Biochemist: The target is an AlpA family transcriptional regulator.

Target sequence: MDAREIDTNEFAQEPSEQLLELPAVIKATGIKKTKIYEGIKDGTFPAPAKVGRASRWPASEVQAWVREQKNARTTAAPRERPLSYNRSVQHA

Starting nanobody, numbered sequentially along its chain: QVKLEESGGGLVQAGRSLRLSCAASEHLNEFRAMGWFRQAPGKERESVAVIKVFLGETSYADSVKGRFTISRDNAKKTLYLQMNSLKPEDTAVYYCAALSRGSTEFDSWGQGTQVTVSS

Modelled complex:
Amino acid sequence: MDAREIDTNEFAQEPSEQLLELPAVIKATGIKKTKIYEGIKDGTFPAPAKVGRASRWPASEVQAWVREQKNARTTAAPRERPLSYNRSVQHA
Amino acid sequence: QVKLEESGGGLVQAGRSLRLSCAASEHLNEFRAMGWFRQAPGKERESVAVIKVFLGETSYADSVKGRFTISRDNAKKTLYLQMNSLKPEDTAVYYCAALSRGSTEFDSWGQGTQVTVSS
């Protein structure tokens, strides 16, 4: 048993991950296309995967963005990404 | 195309620390994951640490858990590997790599930086 190795294929794959088209992303986030693409450009919104000519977003990352928006309103933390995932995020 | 450039390698005494950096030419949210890999002479390349860039989830090889920390700075488009309590068996060329969204394998690689840990 080799406990030293990360299975990077499993880590890279998300076979149960639902991929969302842009209309579903807009519905899930409540923000318009322009805001989504501004966030992609400045690095604050997940960039889409390209599936052929279509853009697809992992549902988990869209939901993480949604949760982060709610958290950002309460933390007022400054730079570095106000992601508090290593400070306060715990599973219930 | 995406460029990844590692820095921070060198010769260091066992027990000491070193921090590797990897500068990317794109915002990191363009990747699903990034990671550090290493290859010692005569051995296959192995994964050391991986991070899902947006989600922040990390995974480490057992041999480095508690000693190494992967992190990122989105504003600087940079991935880091903090290596503490270095051991001679950590001697290797360390590579930064990125997993494009939609890819099934790490498809962007830096040229590597040598880390040598002496007794």

Structural biologist: All structures and binding changes here are computed predictions rather than measurements.

Biochemist: What's the likely effect of K52Y/L99G/T104N in the binder?

Structural biologist: A large predicted loss in binding. In the starting nanobody, our parent sequence, Lys52 rests on target Phe11 and forms a salt bridge with target Glu14. Binder Leu99 touches target Ala12, while binder Thr104 has no steady partner. The candidate cannot be placed reliably, and no single mutation can be blamed.

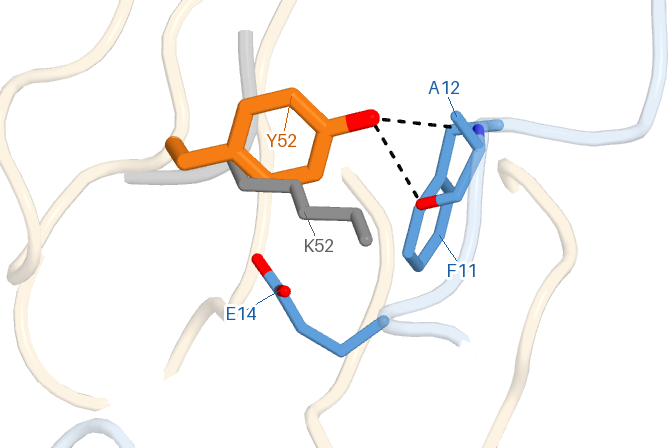
K52Y near target Phe11, Ala12 and Glu14, with the old side chain gray, the new one orange and target residues blue. In every panel, a dashed line is a polar contact in that particular model; the discussion ignores those that don't recur across predictions.

Biochemist: Would K52Y/S59R/F106I help or hurt the interaction?

Structural biologist: It's predicted to hurt badly, leaving no dependable pose. Binder Lys52 and Ser59 both lie against target Phe11, and binder Phe106 meets target Thr8. Two larger side chains may crowd Phe11, though that is an inference.

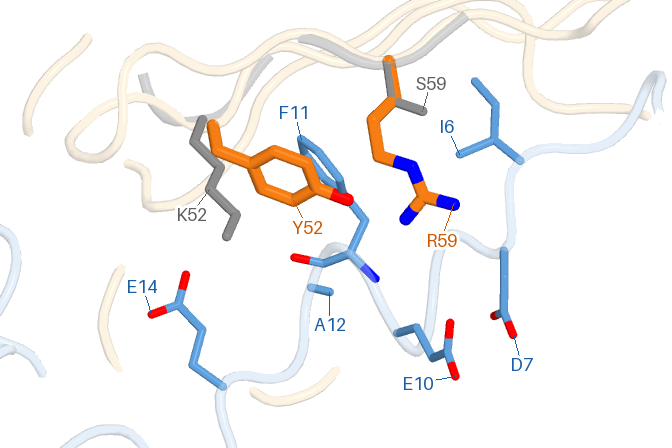
K52Y/S59R laid onto the parent's pose, near target Ile6, Phe11 and Glu14.

Biochemist: How would you describe the impact of R32K/I51W/R101T on binding?

Structural biologist: Strongly negative in the model, with no clear docking position. In the parent, Arg101 pairs with target Glu61, lies along target Ala47 and Ala49, and hydrogen-bonds to the Ala47 backbone. Threonine lacks both the reach and the charge. The other mutations could matter too, since binder Arg32 pairs with target Glu14 and binder Ile51 grazes target Phe11.

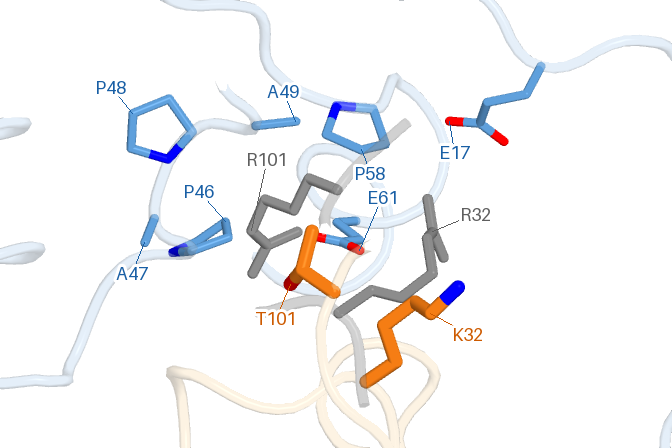
R32K/R101T near target Ala47, Ala49 and Glu61.

Biochemist: How's binding affected by F54Y/G102L?

Structural biologist: Very negatively, the prediction says, and the pose becomes uncertain. Binder Phe54 nestles among target Phe45, Pro46, Glu61, Ala64 and Trp65, a largely nonpolar patch where an added hydroxyl may fit poorly. Binder Gly102 only skims target Ala49, but leucine there could restrict the CDR3 loop.

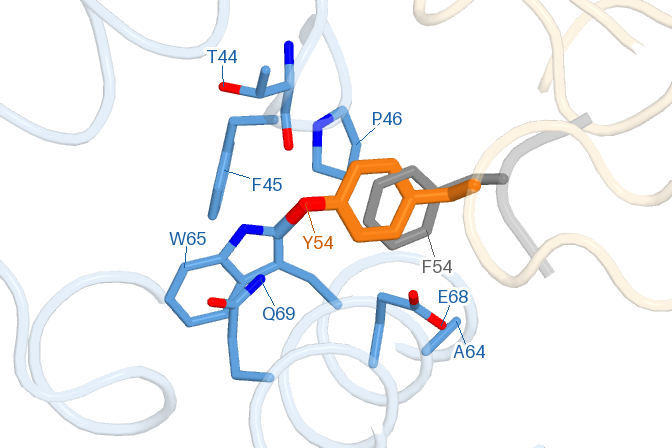
F54Y near target Phe45, Pro46, Ala64 and Trp65.

Biochemist: True or false: R32Y/K52W would boost affinity for the target.

Structural biologist: False; predicted affinity falls sharply. Binder Arg32 and Lys52 both form salt bridges with target Glu14. This candidate replaces both charges with bulky rings, which cannot form those bridges, and no trustworthy arrangement emerges.

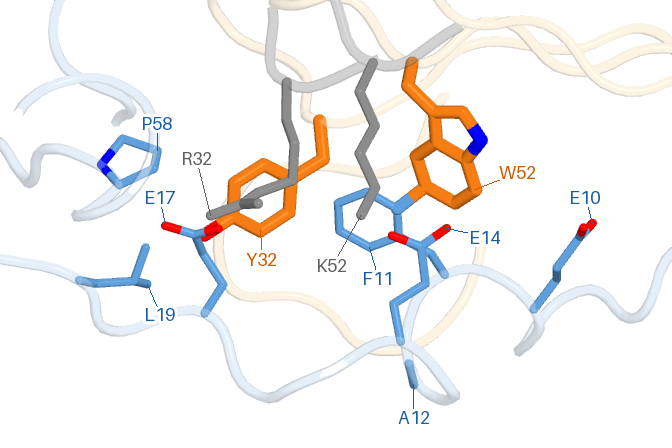
R32Y/K52W near target Phe11, Ala12 and Glu14.

Biochemist: Predict the consequence of K52A/V53P/L99A for target engagement.

Structural biologist: I'd expect no real change, so the parent sequence is still the starting one. Binder Ala52 keeps touching target Phe11 but gives up the Glu14 bridge, binder Ala99 no longer reaches target Ala12, and binder position 53 has no steady contact either way. The pose shifts, separating binder Val50 from target Ile6 and binder Phe54 from target Ala64. The contacts don't explain why these losses cost so little.

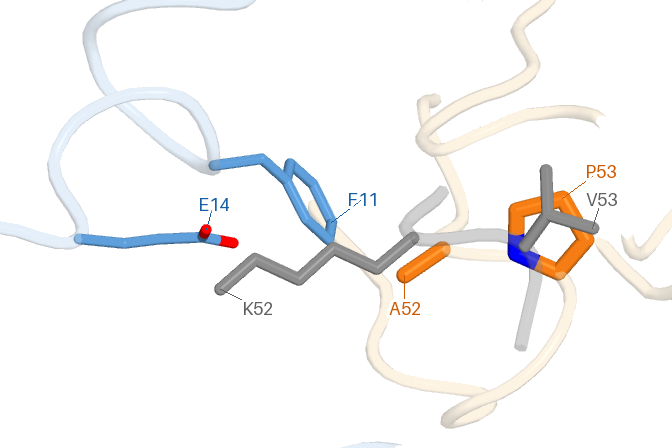
K52A/V53P with target Phe11 and Glu14.

Biochemist: What's the likely effect of R32K/F54W/S100G?

Structural biologist: A predicted gain in binding, and this becomes the parent sequence. Binder Trp54 keeps most of the phenylalanine's patch, trades target Ala64 for Thr44, and hydrogen-bonds to the target's Glu61 backbone. Its broader ring, with an NH donor, plausibly suits that surface. Binder Lys32 exchanges the arginine's Glu14 bridge for a hydrogen bond to the target's Ala12 backbone, while binder position 100 stays out of steady contact. The credit belongs to the set.

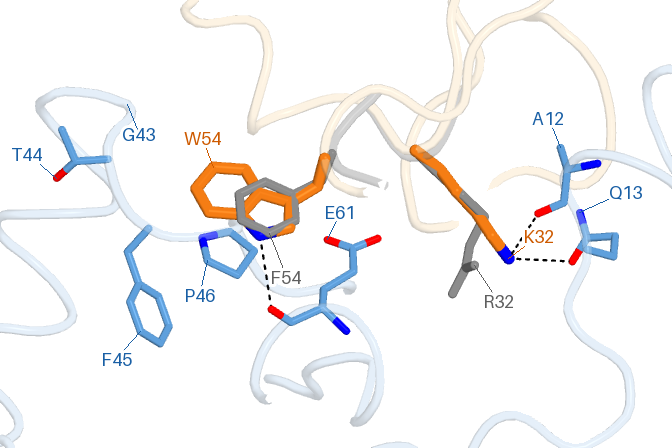
R32K/F54W near target Ala12, Thr44, Phe45, Pro46 and Glu61.

Biochemist: Would A33S/T58L/L99F help or hurt?

Structural biologist: Hurt, and heavily, according to the model, which finds no convincing pose. In this parent, Ala33 has no steady contact, Thr58 brushes target Phe11, and Leu99 sits against target Ala12. Phenylalanine may be too bulky at 99, but its effect isn't isolated.

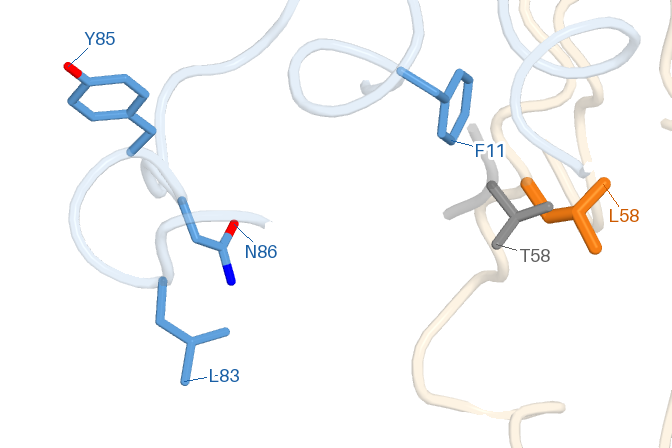
T58L with target Phe11, Leu83, Tyr85 and Asn86.

Biochemist: How would you describe the impact of E30R/A33L?

Structural biologist: Positive, by the prediction, so both mutations join the parent sequence. Binder Leu33 reaches target Phe11 and Ala12, probably filling nonpolar space that alanine leaves open. Binder position 30 stays peripheral: glutamate grazes target Ile40 and Ala47, arginine only Ala47. The pose shifts, and binder Phe37 leaves target Thr8. Leucine offers the more visible explanation, but the charge reversal may contribute.

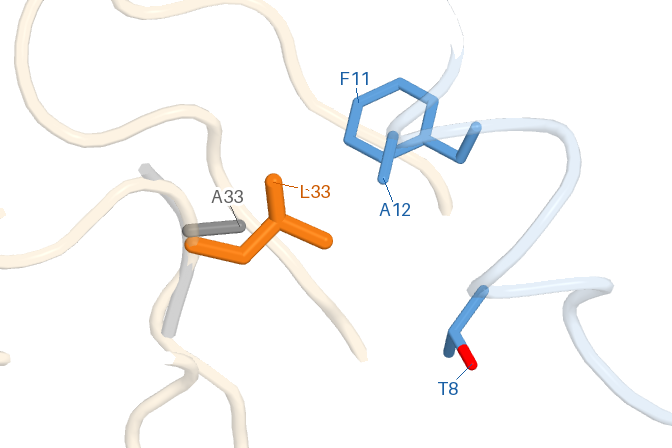
A33L near target Thr8, Phe11 and Ala12.

Biochemist: How's binding affected by W54Y/E57D/T104S?

Structural biologist: Negatively, as modelled. Binder Tyr54 picks up target Ala64 but loses Thr44, Phe45 and the hydrogen bond to the Glu61 backbone. Binder Asp57 settles onto target Phe11, which the glutamate only skims, and binder position 104 still just brushes target Asn9. Both candidates with Tyr54 fare poorly, hinting that it suits this patch less well.

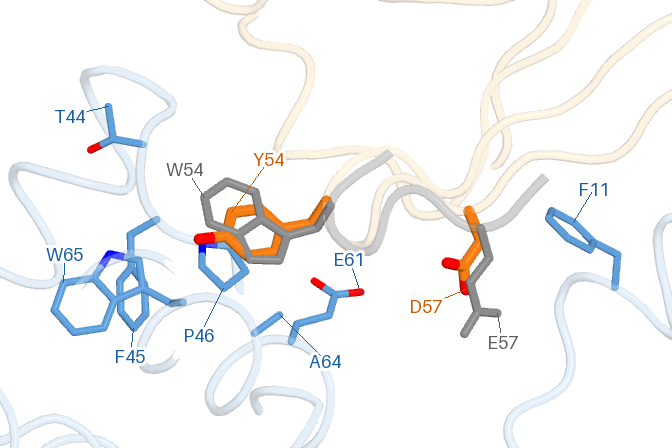
W54Y/E57D near target Phe11, Thr44, Phe45 and Glu61.

Biochemist: True or false: N29I/I51L/R101S would boost affinity.

Structural biologist: False; computed affinity drops steeply, and the placement is unreliable. Binder Asn29 hydrogen-bonds to the backbone of target Ile40 and Phe45, which an isoleucine side chain cannot do. It also touches target Gly43 and bonds backbone to backbone with Ala47. Serine at binder position 101 cannot keep the bridge to target Glu61, while binder Ile51 is marginal to begin with. Two likely anchors go at once.

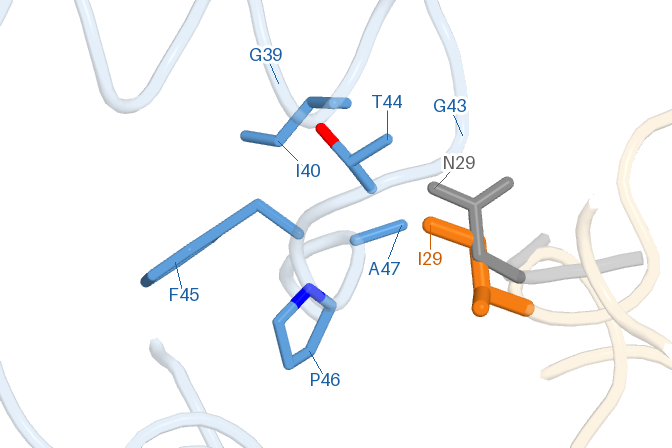
N29I near target Ile40, Gly43, Phe45 and Ala47.

Biochemist: Predict the consequence of K32T/V50L for engagement.

Structural biologist: Weaker engagement is expected. Binder Thr32 loses the lysine's packing and hydrogen bond with target Ala12, perhaps because it is too short. Binder Leu50 adds target Thr8 to the valine's Ile6 and Phe11 contacts, and binder Ser59 gains target Ile6, yet the extra packing doesn't rescue the candidate.

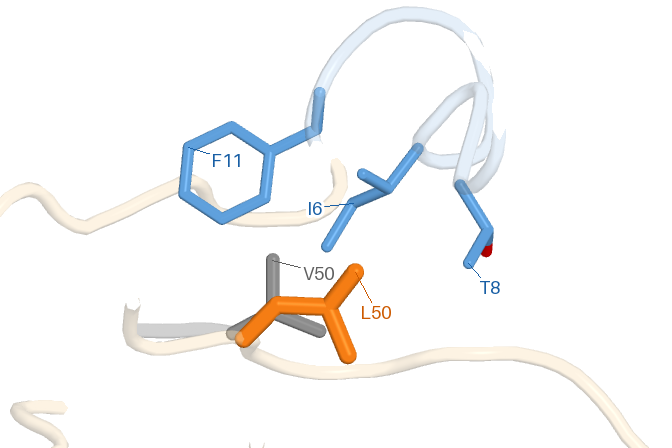
V50L near target Ile6, Thr8 and Phe11.

Biochemist: What's the likely effect of R30V/L55V/S59Y?

Structural biologist: A loss in predicted binding. Binder Leu55 spans target Ser60 and Glu61, whereas the shorter valine reaches only Glu61. Binder Tyr59 keeps the serine's contact with target Phe11, and binder position 30 still grazes target Ala47. The pose also moves, and binder Lys32 stops packing against target Ala12. Either lost contact could contribute.

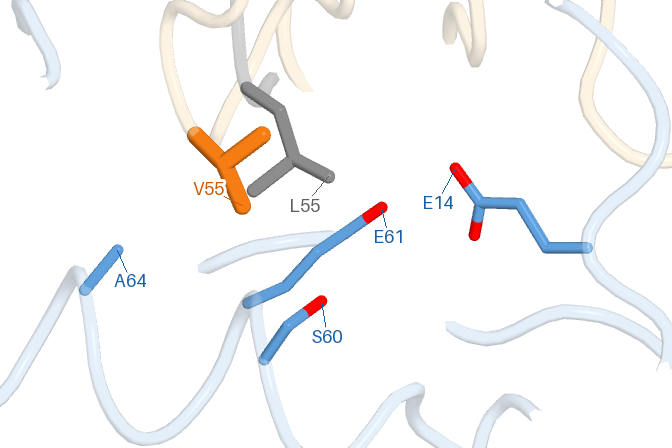
L55V near target Ser60, Glu61 and Ala64.

Biochemist: Would L55G/S59G help or hurt?

Structural biologist: It's expected to hurt a great deal. Binder Gly55 loses target Ser60 and Glu61 and scarcely meets Ala64. Binder Gly59 only skims target Ile6 and Phe11, where serine rests against the ring. Elsewhere, binder Leu33 loses target Ala12, and binder Trp54 its hydrogen bond to target Glu61. Two glycines may loosen CDR2 as well as removing contact surface.

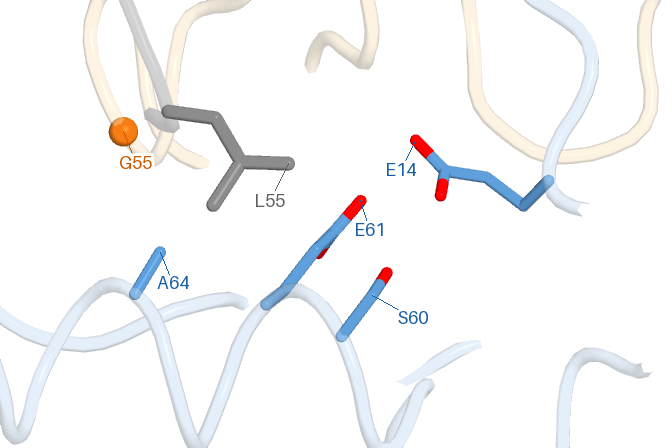
L55G near target Ser60, Glu61 and Ala64.

Biochemist: How would you describe the impact of H27Y/K32D/S59F?

Structural biologist: Negative, in the prediction. Binder Asp32 loses the hold on target Ala12 and puts a negative charge near target Glu61, which probably repels it. Binder Tyr27 retains target Asp42 and Gly43, and binder Phe59 retains target Phe11. As the pose shifts, binder Ser47 and Val50 release target Ile6. New contacts from binder Phe37, Asn74 and Leu99 to target Ile6, Gly43 and Thr8, respectively, don't make up the difference.

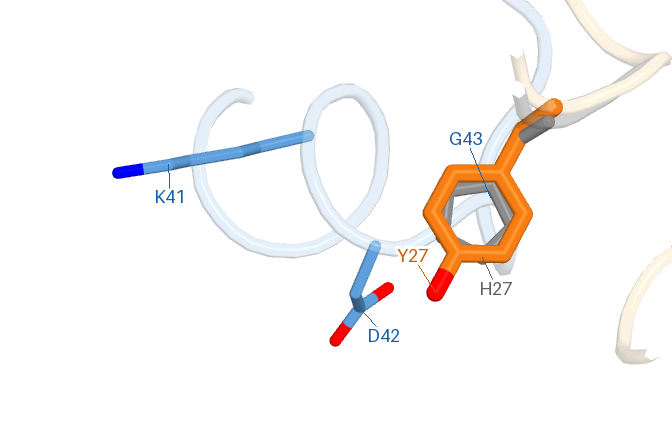
H27Y near target Lys41, Asp42 and Gly43.

Biochemist: How's binding affected by K32L/K52Y/R101F?

Structural biologist: Very negatively in the model, with no settled pose. The parent's Lys32 bonds to the backbone of target Ala12. Its Lys52 bonds to the backbone of target Phe11 and pairs with Glu14, and its Arg101 pairs with target Glu61. Removing these positive charges probably spoils the match to an acidic surface.

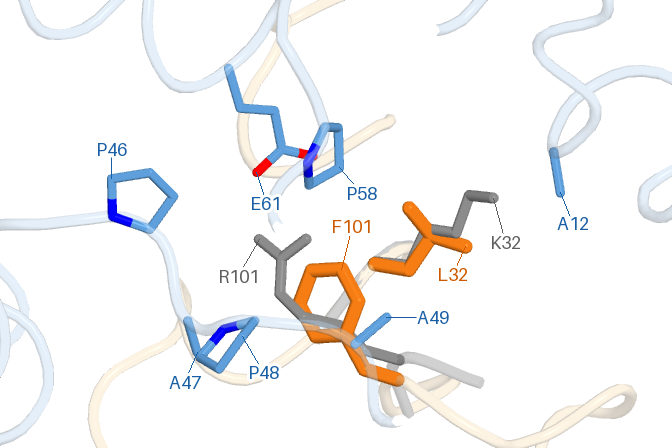
K32L/R101F laid onto the parent's pose, near target Ala12, Ala47 and Glu61.

Biochemist: Which design comes out best overall?

Structural biologist: The one carrying E30R/R32K/A33L/F54W/S100G. It is predicted to bind far better than the starting nanobody, with a confidently modelled interface.

Its sequence: QVKLEESGGGLVQAGRSLRLSCAASEHLNRFKLMGWFRQAPGKERESVAVIKVWLGETSYADSVKGRFTISRDNAKKTLYLQMNSLKPEDTAVYYCAALGRGSTEFDSWGQGTQVTVSS

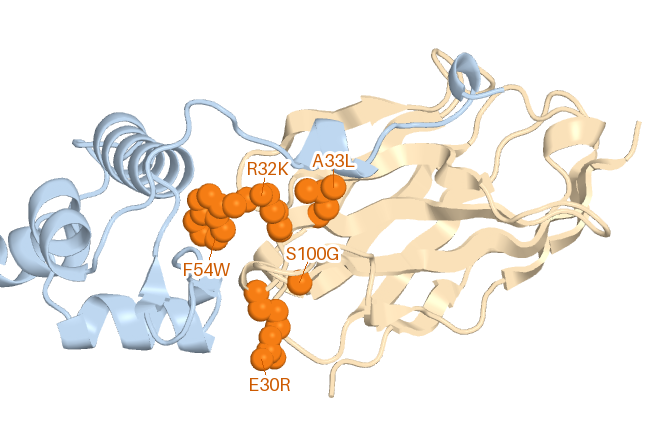
The whole final complex, with the target pale blue, the binder pale orange and side chains that differ from the start as orange spheres.

Biochemist: So what does this target want from a binder?

Structural biologist: The predictions favor covering two largely nonpolar patches. Binder Trp54 occupies the one around target Phe45, Pro46 and Trp65, with binder Leu55 alongside. Binder Leu33, Ser47, Val50, Ser59 and Phe106 cover the other, formed by target Ile6, Thr8, Phe11 and Ala12.

They also favor polar anchors: binder Asn29 for the target's exposed loop backbone, with binder His27 nearby, and long, positive side chains at binder positions 32, 52 and 101 for target Ala12, Glu14 and Glu61. The Lys52 bridge looks dispensable in at least one combination.

In the binder, they disfavor aromatic rings at 52, tyrosine at 54, short or acidic residues at 32, trimming Leu55, and replacing Asn29, Ser59 or Arg101. Because every candidate combines mutations, each of these preferences remains an inference.